A minibinder against a DUF882 domain-containing protein from Myxococcota

The starting design is a 77-residue minibinder that rests its third and fourth helices against a DUF882 domain-containing protein from Myxococcota.

Target sequence: MLLYDENAREEATLYLGRDGSADEANLAQAQRLFRCRRTHKDRAIARGTLAMLADIASRYPGKRIEYVSAYRATRDESRTSPHRGGRAIDFRIRGVSLIEIRDYLWTTYREVGIGWYPAEQYIHMDHRPGDKDIAWTFLRGSNVYHPSWADRARSKVRPTRAPGV

Starting binder: MIEEVRRLLDEIYRFAEENGILTEKMRRELESLKGINDFKDLLSIGIDVLLDHHPKVEDPAKKEGLAERVIALMKMQ

Co-folded model of the target and the binder:
């Protein structure tokens, strides 16, 4: 996949398997590319997050993925933040609808956090194994949780089983 | 309820037109909402359309005015 760090203004190529696996060189490169931009500390990125990234890359072949943020290691970062855990990537793909990416990730995956940032022009995705799904829209400095787009997207794709679902 | 949502979307359309922030893409997308008969879909998709165009407004005062109108629609959810 083609990656672009908009903060460092650097391009890179990363090869991942669809399950988020890679050889040692690509895993080391992912760790460097997704390092904390403020502290330069790095961390292994969660396999579930890399799997989602690989899936997105395969859906938009030849498109460059511009990442805004990933691992965060600053003092003001919340201890429970998926960015601090190396589980989150904030990104966009120029020429691709954020709404399409948002809805695809939310309908396809479970145990995820999916945030839409229309003003900042990116999607937040994180993998949160064992935790409940959460979706939000960010507007005027606040997260709006349980947005109607999330319910709309899933109600059309996967009907609830009855009973017990 | 669907009539109330349509009325608010029409008000936002007129606001955008009067303030010169209505793009041709935004106009076409808002016109497409007229064929939607499910009020939850109309509200949800209408908000998506307005938010997708929010960052394209260059004047800070007009951008903030659009944000306020979108928030009013979101409170109906």
């Amino acid at each position: 996949m083609l990656l672009y760090d908009e903060n460092a203004r650097e391009e890179a190529t990363l090869y991942l398997g669809r399950d988020g696996s890679a050889d040692e060189a690509n895993l080391a490169q992912a760790q460097r590319l997704f390092r904390c931009r403020r502290t330069h500390k790095d961390r292994a990125i969660a396999r579930g997050t890399l799997a989602m990234l690989a899936d997105i890359a395969s859906r938009y072949p030849g498109k460059r993925i511009e990442y805004v943020s990933a691992y965060r290691a600053t003092r003001d970062e919340s201890r429970t933040s998926p960015h601090r855990g190396g589980r989150a990537i904030d990104f966009r793909i120029r020429g691709v609808s954020l709404i399409e990416i948002r809805d695809y990730l939310w309908t396809t995956y479970r145990e995820v956090g999916i945030g839409w940032y229309p003003a900042e022009q990116y999607i937040h995705m994180d993998h949160r194994p064992g935790d409940k799904d959460i979706a939000w829209t960010f507007l005027r400095g606040s997260n709006v949780y349980h947005p109607s787009w999330a319910d709309r997207a899933r109600s059309k794709v996967r009907p609830t089983r009855a009973p017990g679902v | 309820m669907i009539e109330e949502v349509r009325r608010l979307l029409d008000e936002i359309y007129r606001f955008a037109e009067e303030n010169g922030i209505l793009t041709e893409k935004m106009r076409r997308e808002l016109e497409s909402l007229k064929g939607i008969n499910d009020f939850k879909d109309l509200l949800s998709i209408g908000i998506d359309v307005l938010l997708d165009h929010h960052p394209k407004v260059e004047d800070p005062a007009k951008k903030e005015g659009l944000a306020e109108r979108v928030i009013a629609l979101m409170k109906m959810q």

On the binder's helix 3, Leu51 lies against the target's Trp116, Pro118 and Leu139, while Asp48 forms salt bridges with the target's Arg102 and Arg152. Helix 4 covers the target's Leu139, Arg140 and Val144. Throughout, residues numbered up to 77 are the binder's, and higher numbers are the target's. All structures and binding outcomes here come from computer models, not measurements.

1. What do Ile45Val and His54Tyr do on helix 3? The pair is predicted to be helpful, and the variant becomes the current lead. His54 only grazed the target's Ala119, whereas the larger tyrosine ring settles against Ala119 and Leu139, plausibly burying more nonpolar surface. The shorter Val45 draws back from Arg152, whose salt bridge passes from Asp48 to Asp41.

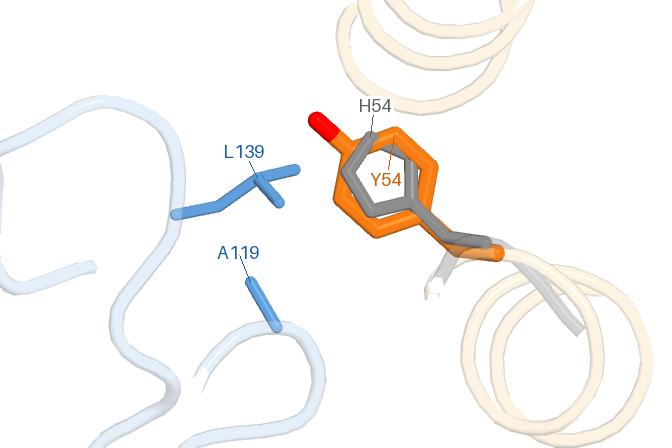
His54Tyr beside Ala119 and Leu139, with the old side chain in gray, the new one in orange and target residues in blue. Throughout, dashed lines are the polar contacts of just the one model drawn; only those that persist from model to model count as bonds in the text.

2. How does Leu51Phe fare with Glu64Leu? The variant scores far below the current lead. The binder sits differently, with Phe51 away from the target's Trp116, Pro118 and Leu139 and only brushing Arg152. On helix 4, uncharged Leu64 cannot keep glutamate's salt bridge to Arg140.

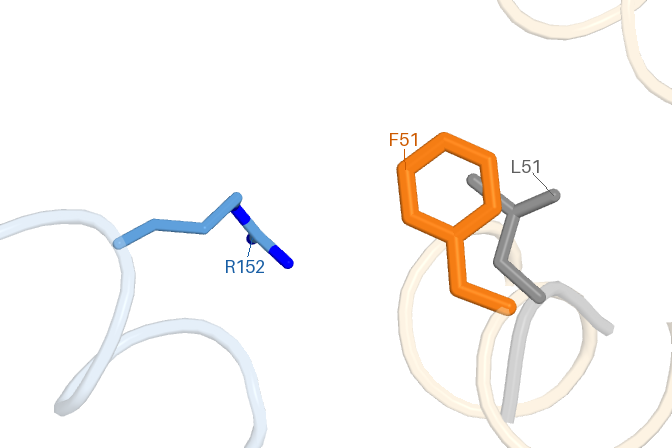
Leu51Phe near the target's Arg152, with the old binder overlaid on the new pose.

3. What about Leu51His with Tyr54Trp? These edits are predicted to be very harmful. The model cannot place the binder reliably, so the new contacts are unknown. A polar histidine may suit the greasy patch around the target's Trp116 poorly, though position 54 changes too.

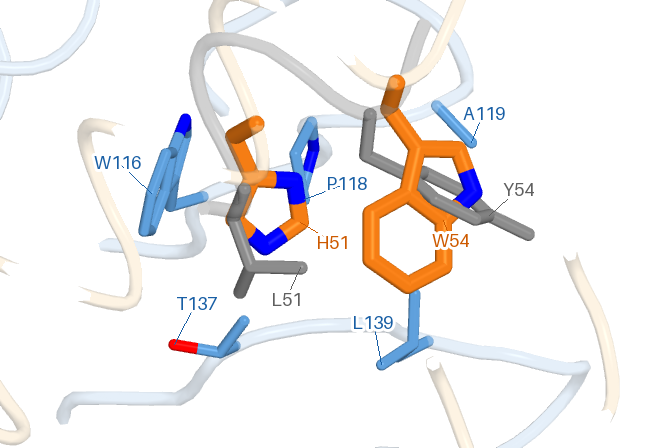
Leu51His and Tyr54Trp in the earlier pose, with the target's Trp116, Pro118, Ala119 and Leu139.

4. Where do Leu51Val and Gln77Glu leave the design? It scores far below the current lead, with no dependable binding position. Valine may be too short to cover leucine's patch, and glutamate lacks the amide that Gln77, the binder's last residue, could use in hydrogen bonding to the target's Ser148.

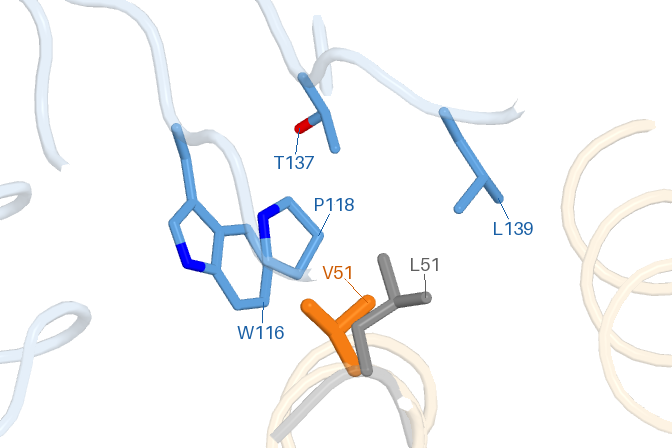
Leu51Val in the earlier pose, with the target's Trp116, Pro118, Thr137 and Leu139.

5. What happens with Tyr54Trp and Ile71Phe? The combination is predicted to be helpful, and both edits are carried forward. On helix 4, Phe71 meets the target's Leu139 and Arg140 as isoleucine did, perhaps covering them better with its broad ring. Trp54 keeps Ala119 but loses Leu139. Ser44 gains hydrogen bonds and Asp48 regains Arg152, while the salt bridges from Asp41 and Glu64 lapse. Tryptophan's acceptance here points to Leu51His as the likelier problem in variant 3.

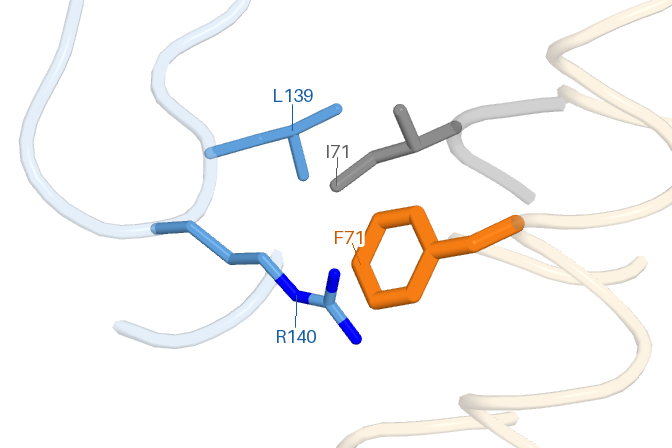
Ile71Phe beside the target's Leu139 and Arg140.

6. How does helix 4 respond to Phe71Gln and Met74Leu? The predicted effect is very harmful. The binder shifts, polar Gln71 only skims the target's Arg140, and Leu74 scarcely reaches Leu139. Both old side chains rested on Leu139, so lost nonpolar contact is a likely cause.

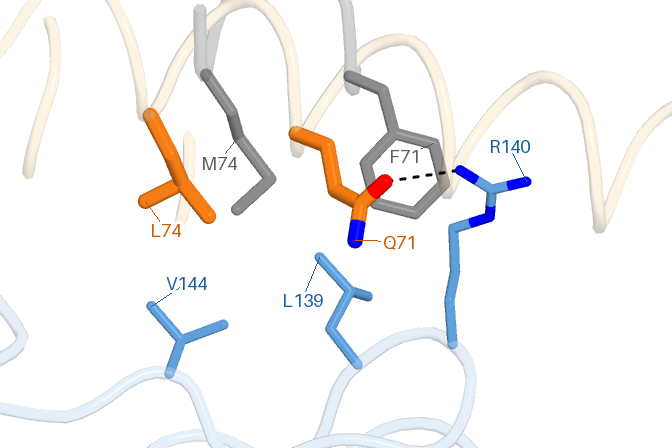
Phe71Gln and Met74Leu with the target's Leu139, Arg140 and Val144.

7. What comes of Asp41Glu with Leu51Asn? This variant scores far below the current lead, and its placement is uncertain. Asp41 had only a faint contact with the target's Arg152, so suspicion falls on asparagine, which offers a polar amide to leucine's nonpolar partners.

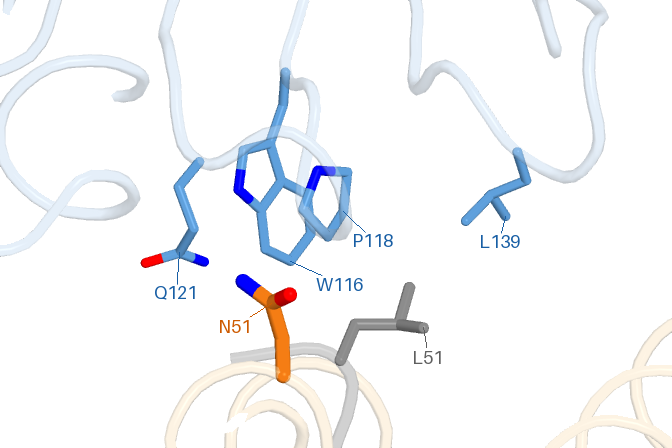
Leu51Asn in the earlier pose, with the target's Trp116, Pro118, Gln121 and Leu139.

8. And Asp41Glu, Leu51Asp and Pro55Val together? They are predicted to be very harmful, and no reliable complex emerges. Burying a charge against the target's Trp116 and Leu139 would probably be costly. The variant also removes the proline ring that lay against Pro118 and Ala119.

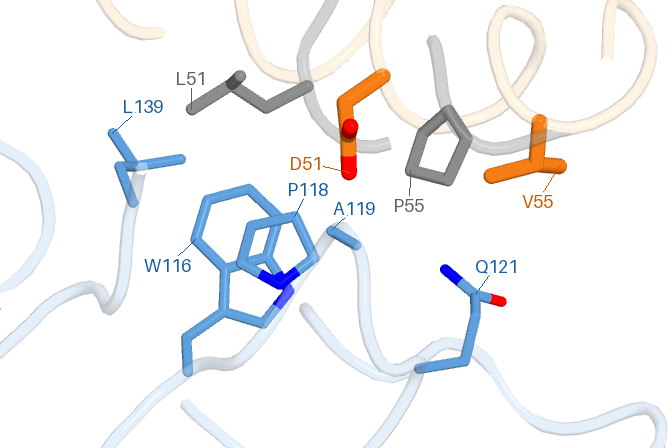
Leu51Asp and Pro55Val in the earlier pose, with the target's Trp116, Pro118, Ala119 and Leu139.

9. Do Asp41Asn and Lys56Met matter? The variant scores below the current lead. Asn41 grazes the target's Arg152 as aspartate did, but without a complementary charge, and Met56 loses lysine's light touch on Gln121. Pro55 leaves Pro118 and Ala119, while Trp54 and Glu64 gain contacts, so no single cause stands out.

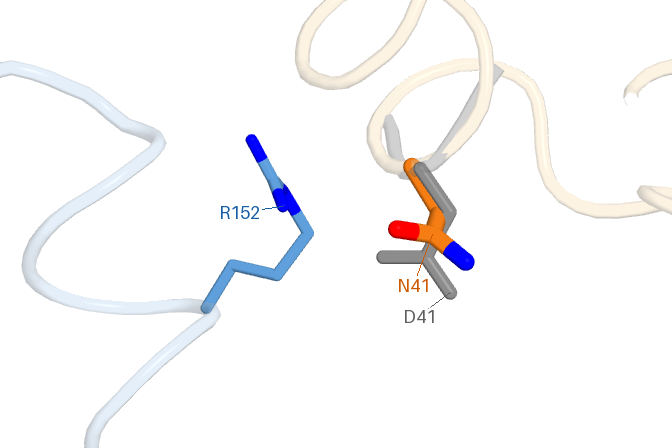
Asp41Asn near the target's Arg152.

10. What if Leu51Phe is paired with Gln77Lys? The pairing is predicted to be very harmful, leaving the binder's position unresolved. A rigid ring may not fit where leucine does, consistent with variant 2. Lysine also replaces a glutamine that hydrogen bonded to the target's Ser148.

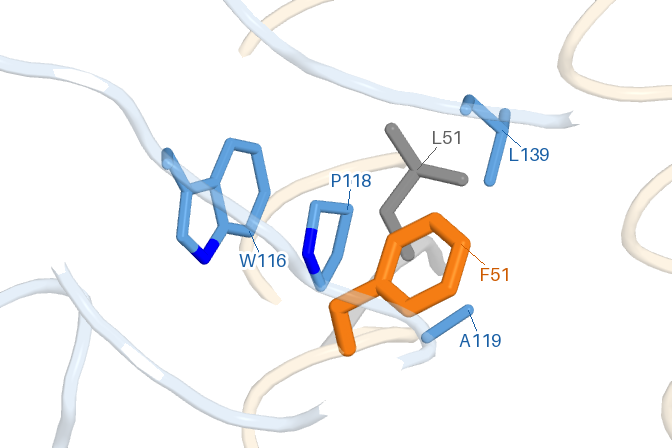
Leu51Phe with the target's Trp116, Pro118, Ala119 and Leu139.

11. How do Asp41Glu and Leu51Tyr compare? They score far below the current lead. Tyr51 keeps the target's Trp116 and Pro118 but trades Leu139 for Leu98 and Ile99 as the binder shifts. Glu41 finds no lasting partner, and Ser44 loses a hydrogen bond to Ser148. The ring seems to fit only by displacing the binder.

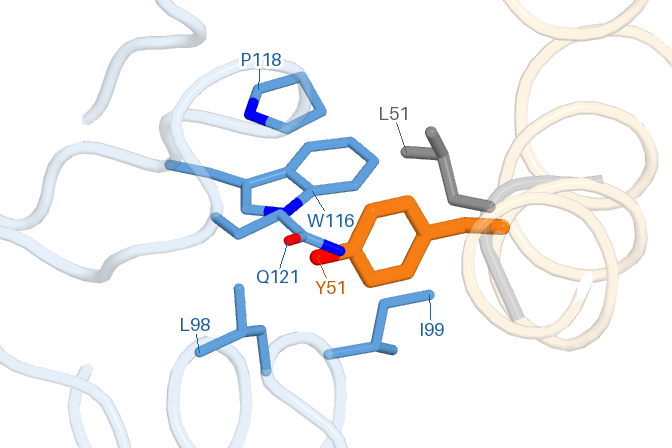
Leu51Tyr with the target's Leu98, Ile99, Trp116 and Pro118, the old binder overlaid on the new pose.

12. What is the effect of Asp48Glu and Pro55Glu? It is predicted to be very harmful, with no trustworthy placement. Glutamate keeps Asp48's charge, but its extra length may spoil the salt bridges to the target's Arg102 and Arg152. Glu55 brings a charge where proline met nonpolar Pro118 and Ala119.

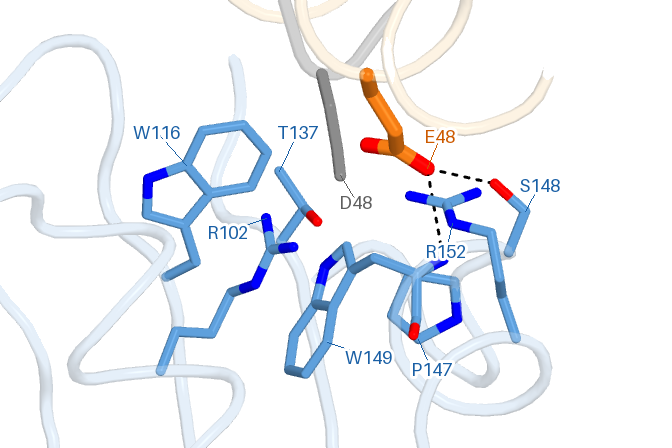
Asp48Glu with the target's Arg102, Trp116, Trp149 and Arg152.

13. What follows from Asp41Gln, Val45Thr and Gln77Asn? The trio scores far below the current lead. Thr45 loosens valine's contact with the target's Arg152, Gln41 still only brushes that arginine, and Asn77 keeps a hydrogen bond to Ser148. These small differences do not explain so large a drop.

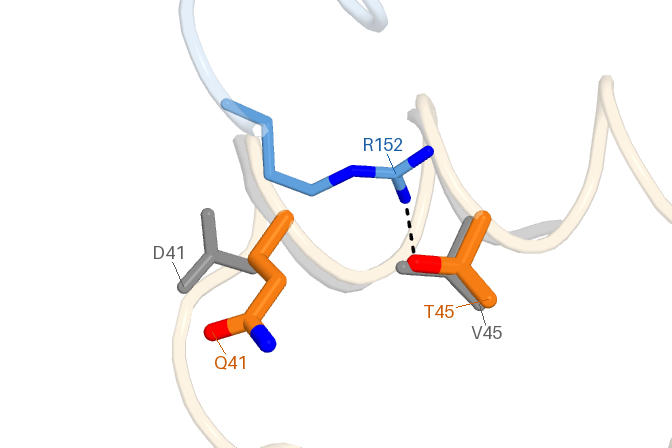
Val45Thr and Asp41Gln near the target's Arg152.

14. How does the interface take Val45Tyr and Pro55Leu? The prediction is that they are very harmful. Tyr45 still lies on the target's Arg152, but Leu55 exchanges Pro118 and Ala119 for Gln121. Although Trp54 gains contacts, Asp52 leaves Ile99 and Met74 leaves Leu139, suggesting that the extra bulk disturbs how both helices sit.

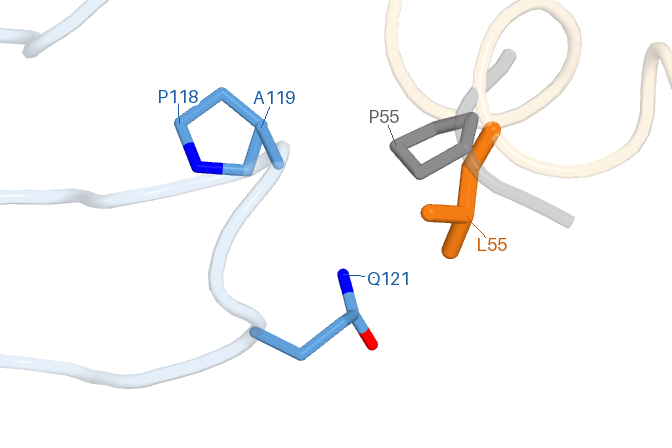
Pro55Leu with the target's Pro118, Ala119 and Gln121.

15. What about Pro55Phe alongside Phe71Val? This variant scores far below the current lead. Phe55 likewise moves to the target's Gln121, and the small Val71 hardly reaches Leu139 or Arg140. Leu51 loses Leu139 too, though Trp54 picks it up. Thinner coverage of that leucine may contribute.

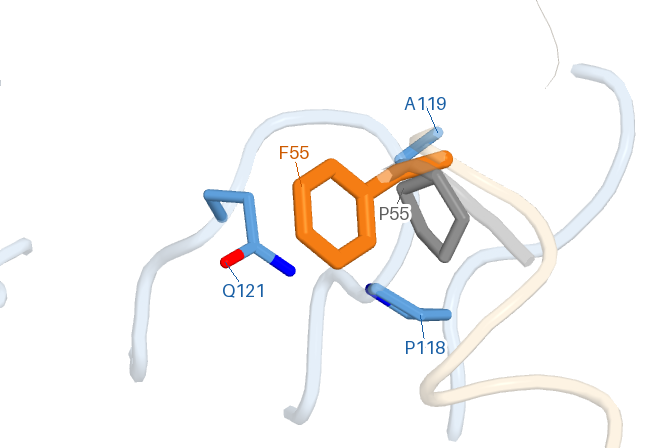
Pro55Phe with the target's Pro118, Ala119 and Gln121.

16. What do Trp54Tyr, Ala67Ser and Ala72Arg bring? Together they are predicted to be helpful, and all enter the current lead. Tyr54 recovers the target's Leu139 while keeping Ala119. On helix 4, Ser67 adds a hydroxyl and hydrogen bonds to Arg140, where alanine made no lasting contact, and Glu64's salt bridge returns. Arg152 again pairs with Asp41 in place of Asp48, and Ser44 loses hydrogen bonds. Arg72, like the alanine before it, has no stable target partner. The gain may come from Leu139 and Arg140, but no edit is isolated.

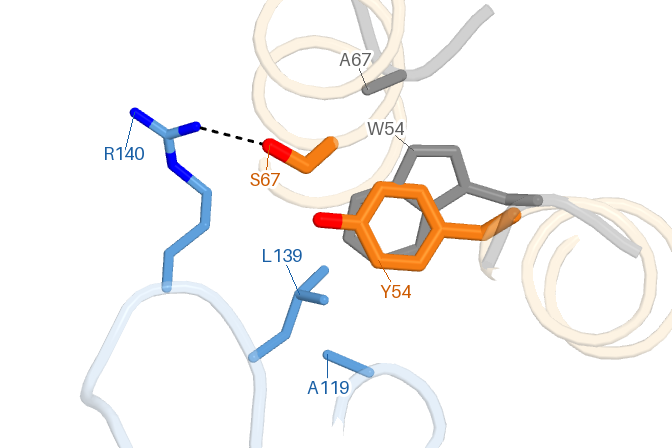
Trp54Tyr and Ala67Ser with the target's Ala119, Leu139 and Arg140.

17. How do Ser44Ile and Tyr54Phe fare? They score far below the current lead, and the model settles on no convincing complex. Ser44 sat close against the target's Ser148 and Arg152, with a backbone hydrogen bond to Ser148, so branched isoleucine may crowd that spot. Phe54 drops tyrosine's hydroxyl, which could also matter.

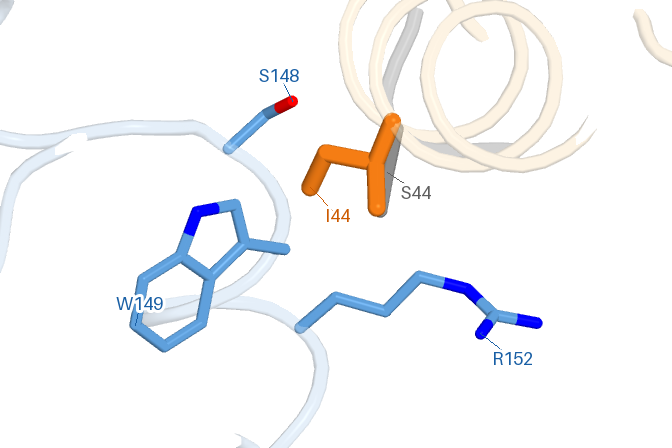
Ser44Ile in the earlier pose, with the target's Ser148, Trp149 and Arg152.

The best design overall is variant 16, which carries Ile45Val, His54Tyr, Ala67Ser, Ile71Phe and Ala72Arg. It scores far above the start, and its interface is modeled with confidence.

Final binder: MIEEVRRLLDEIYRFAEENGILTEKMRRELESLKGINDFKDLLSVGIDVLLDHYPKVEDPAKKEGLSERVFRLMKMQ

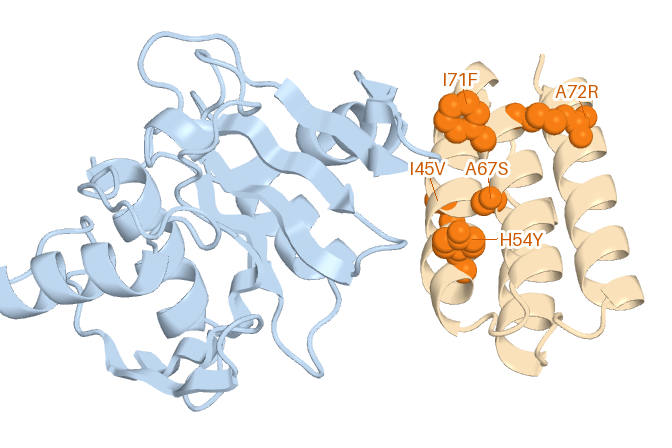
The final complex, with the target in pale blue, the binder in pale orange and side chains that differ from the start as orange spheres.

What does this target want? Since edits always came in groups, preferences at single positions are inferences. The predictions favor a nonpolar center, with the binder's Leu51 against the target's Trp116, Pro118 and Leu139. Tyr54, Val70, Phe71 and Met74 also cover Leu139, and the last two extend to Val144. Around that center, they favor acidic side chains facing the target's arginines: Asp41 at Arg152, Asp48 at Arg102, and Glu64, joined by Ser67, at Arg140. Small Ser44 and the amide of Gln77 suit the target's Ser148.

The predictions argue most consistently against replacing Leu51, whether with smaller, aromatic, polar or charged residues. They also disfavor variants that replace Pro55, put a small or polar residue at 71, lengthen Asp48 or add bulk at 44.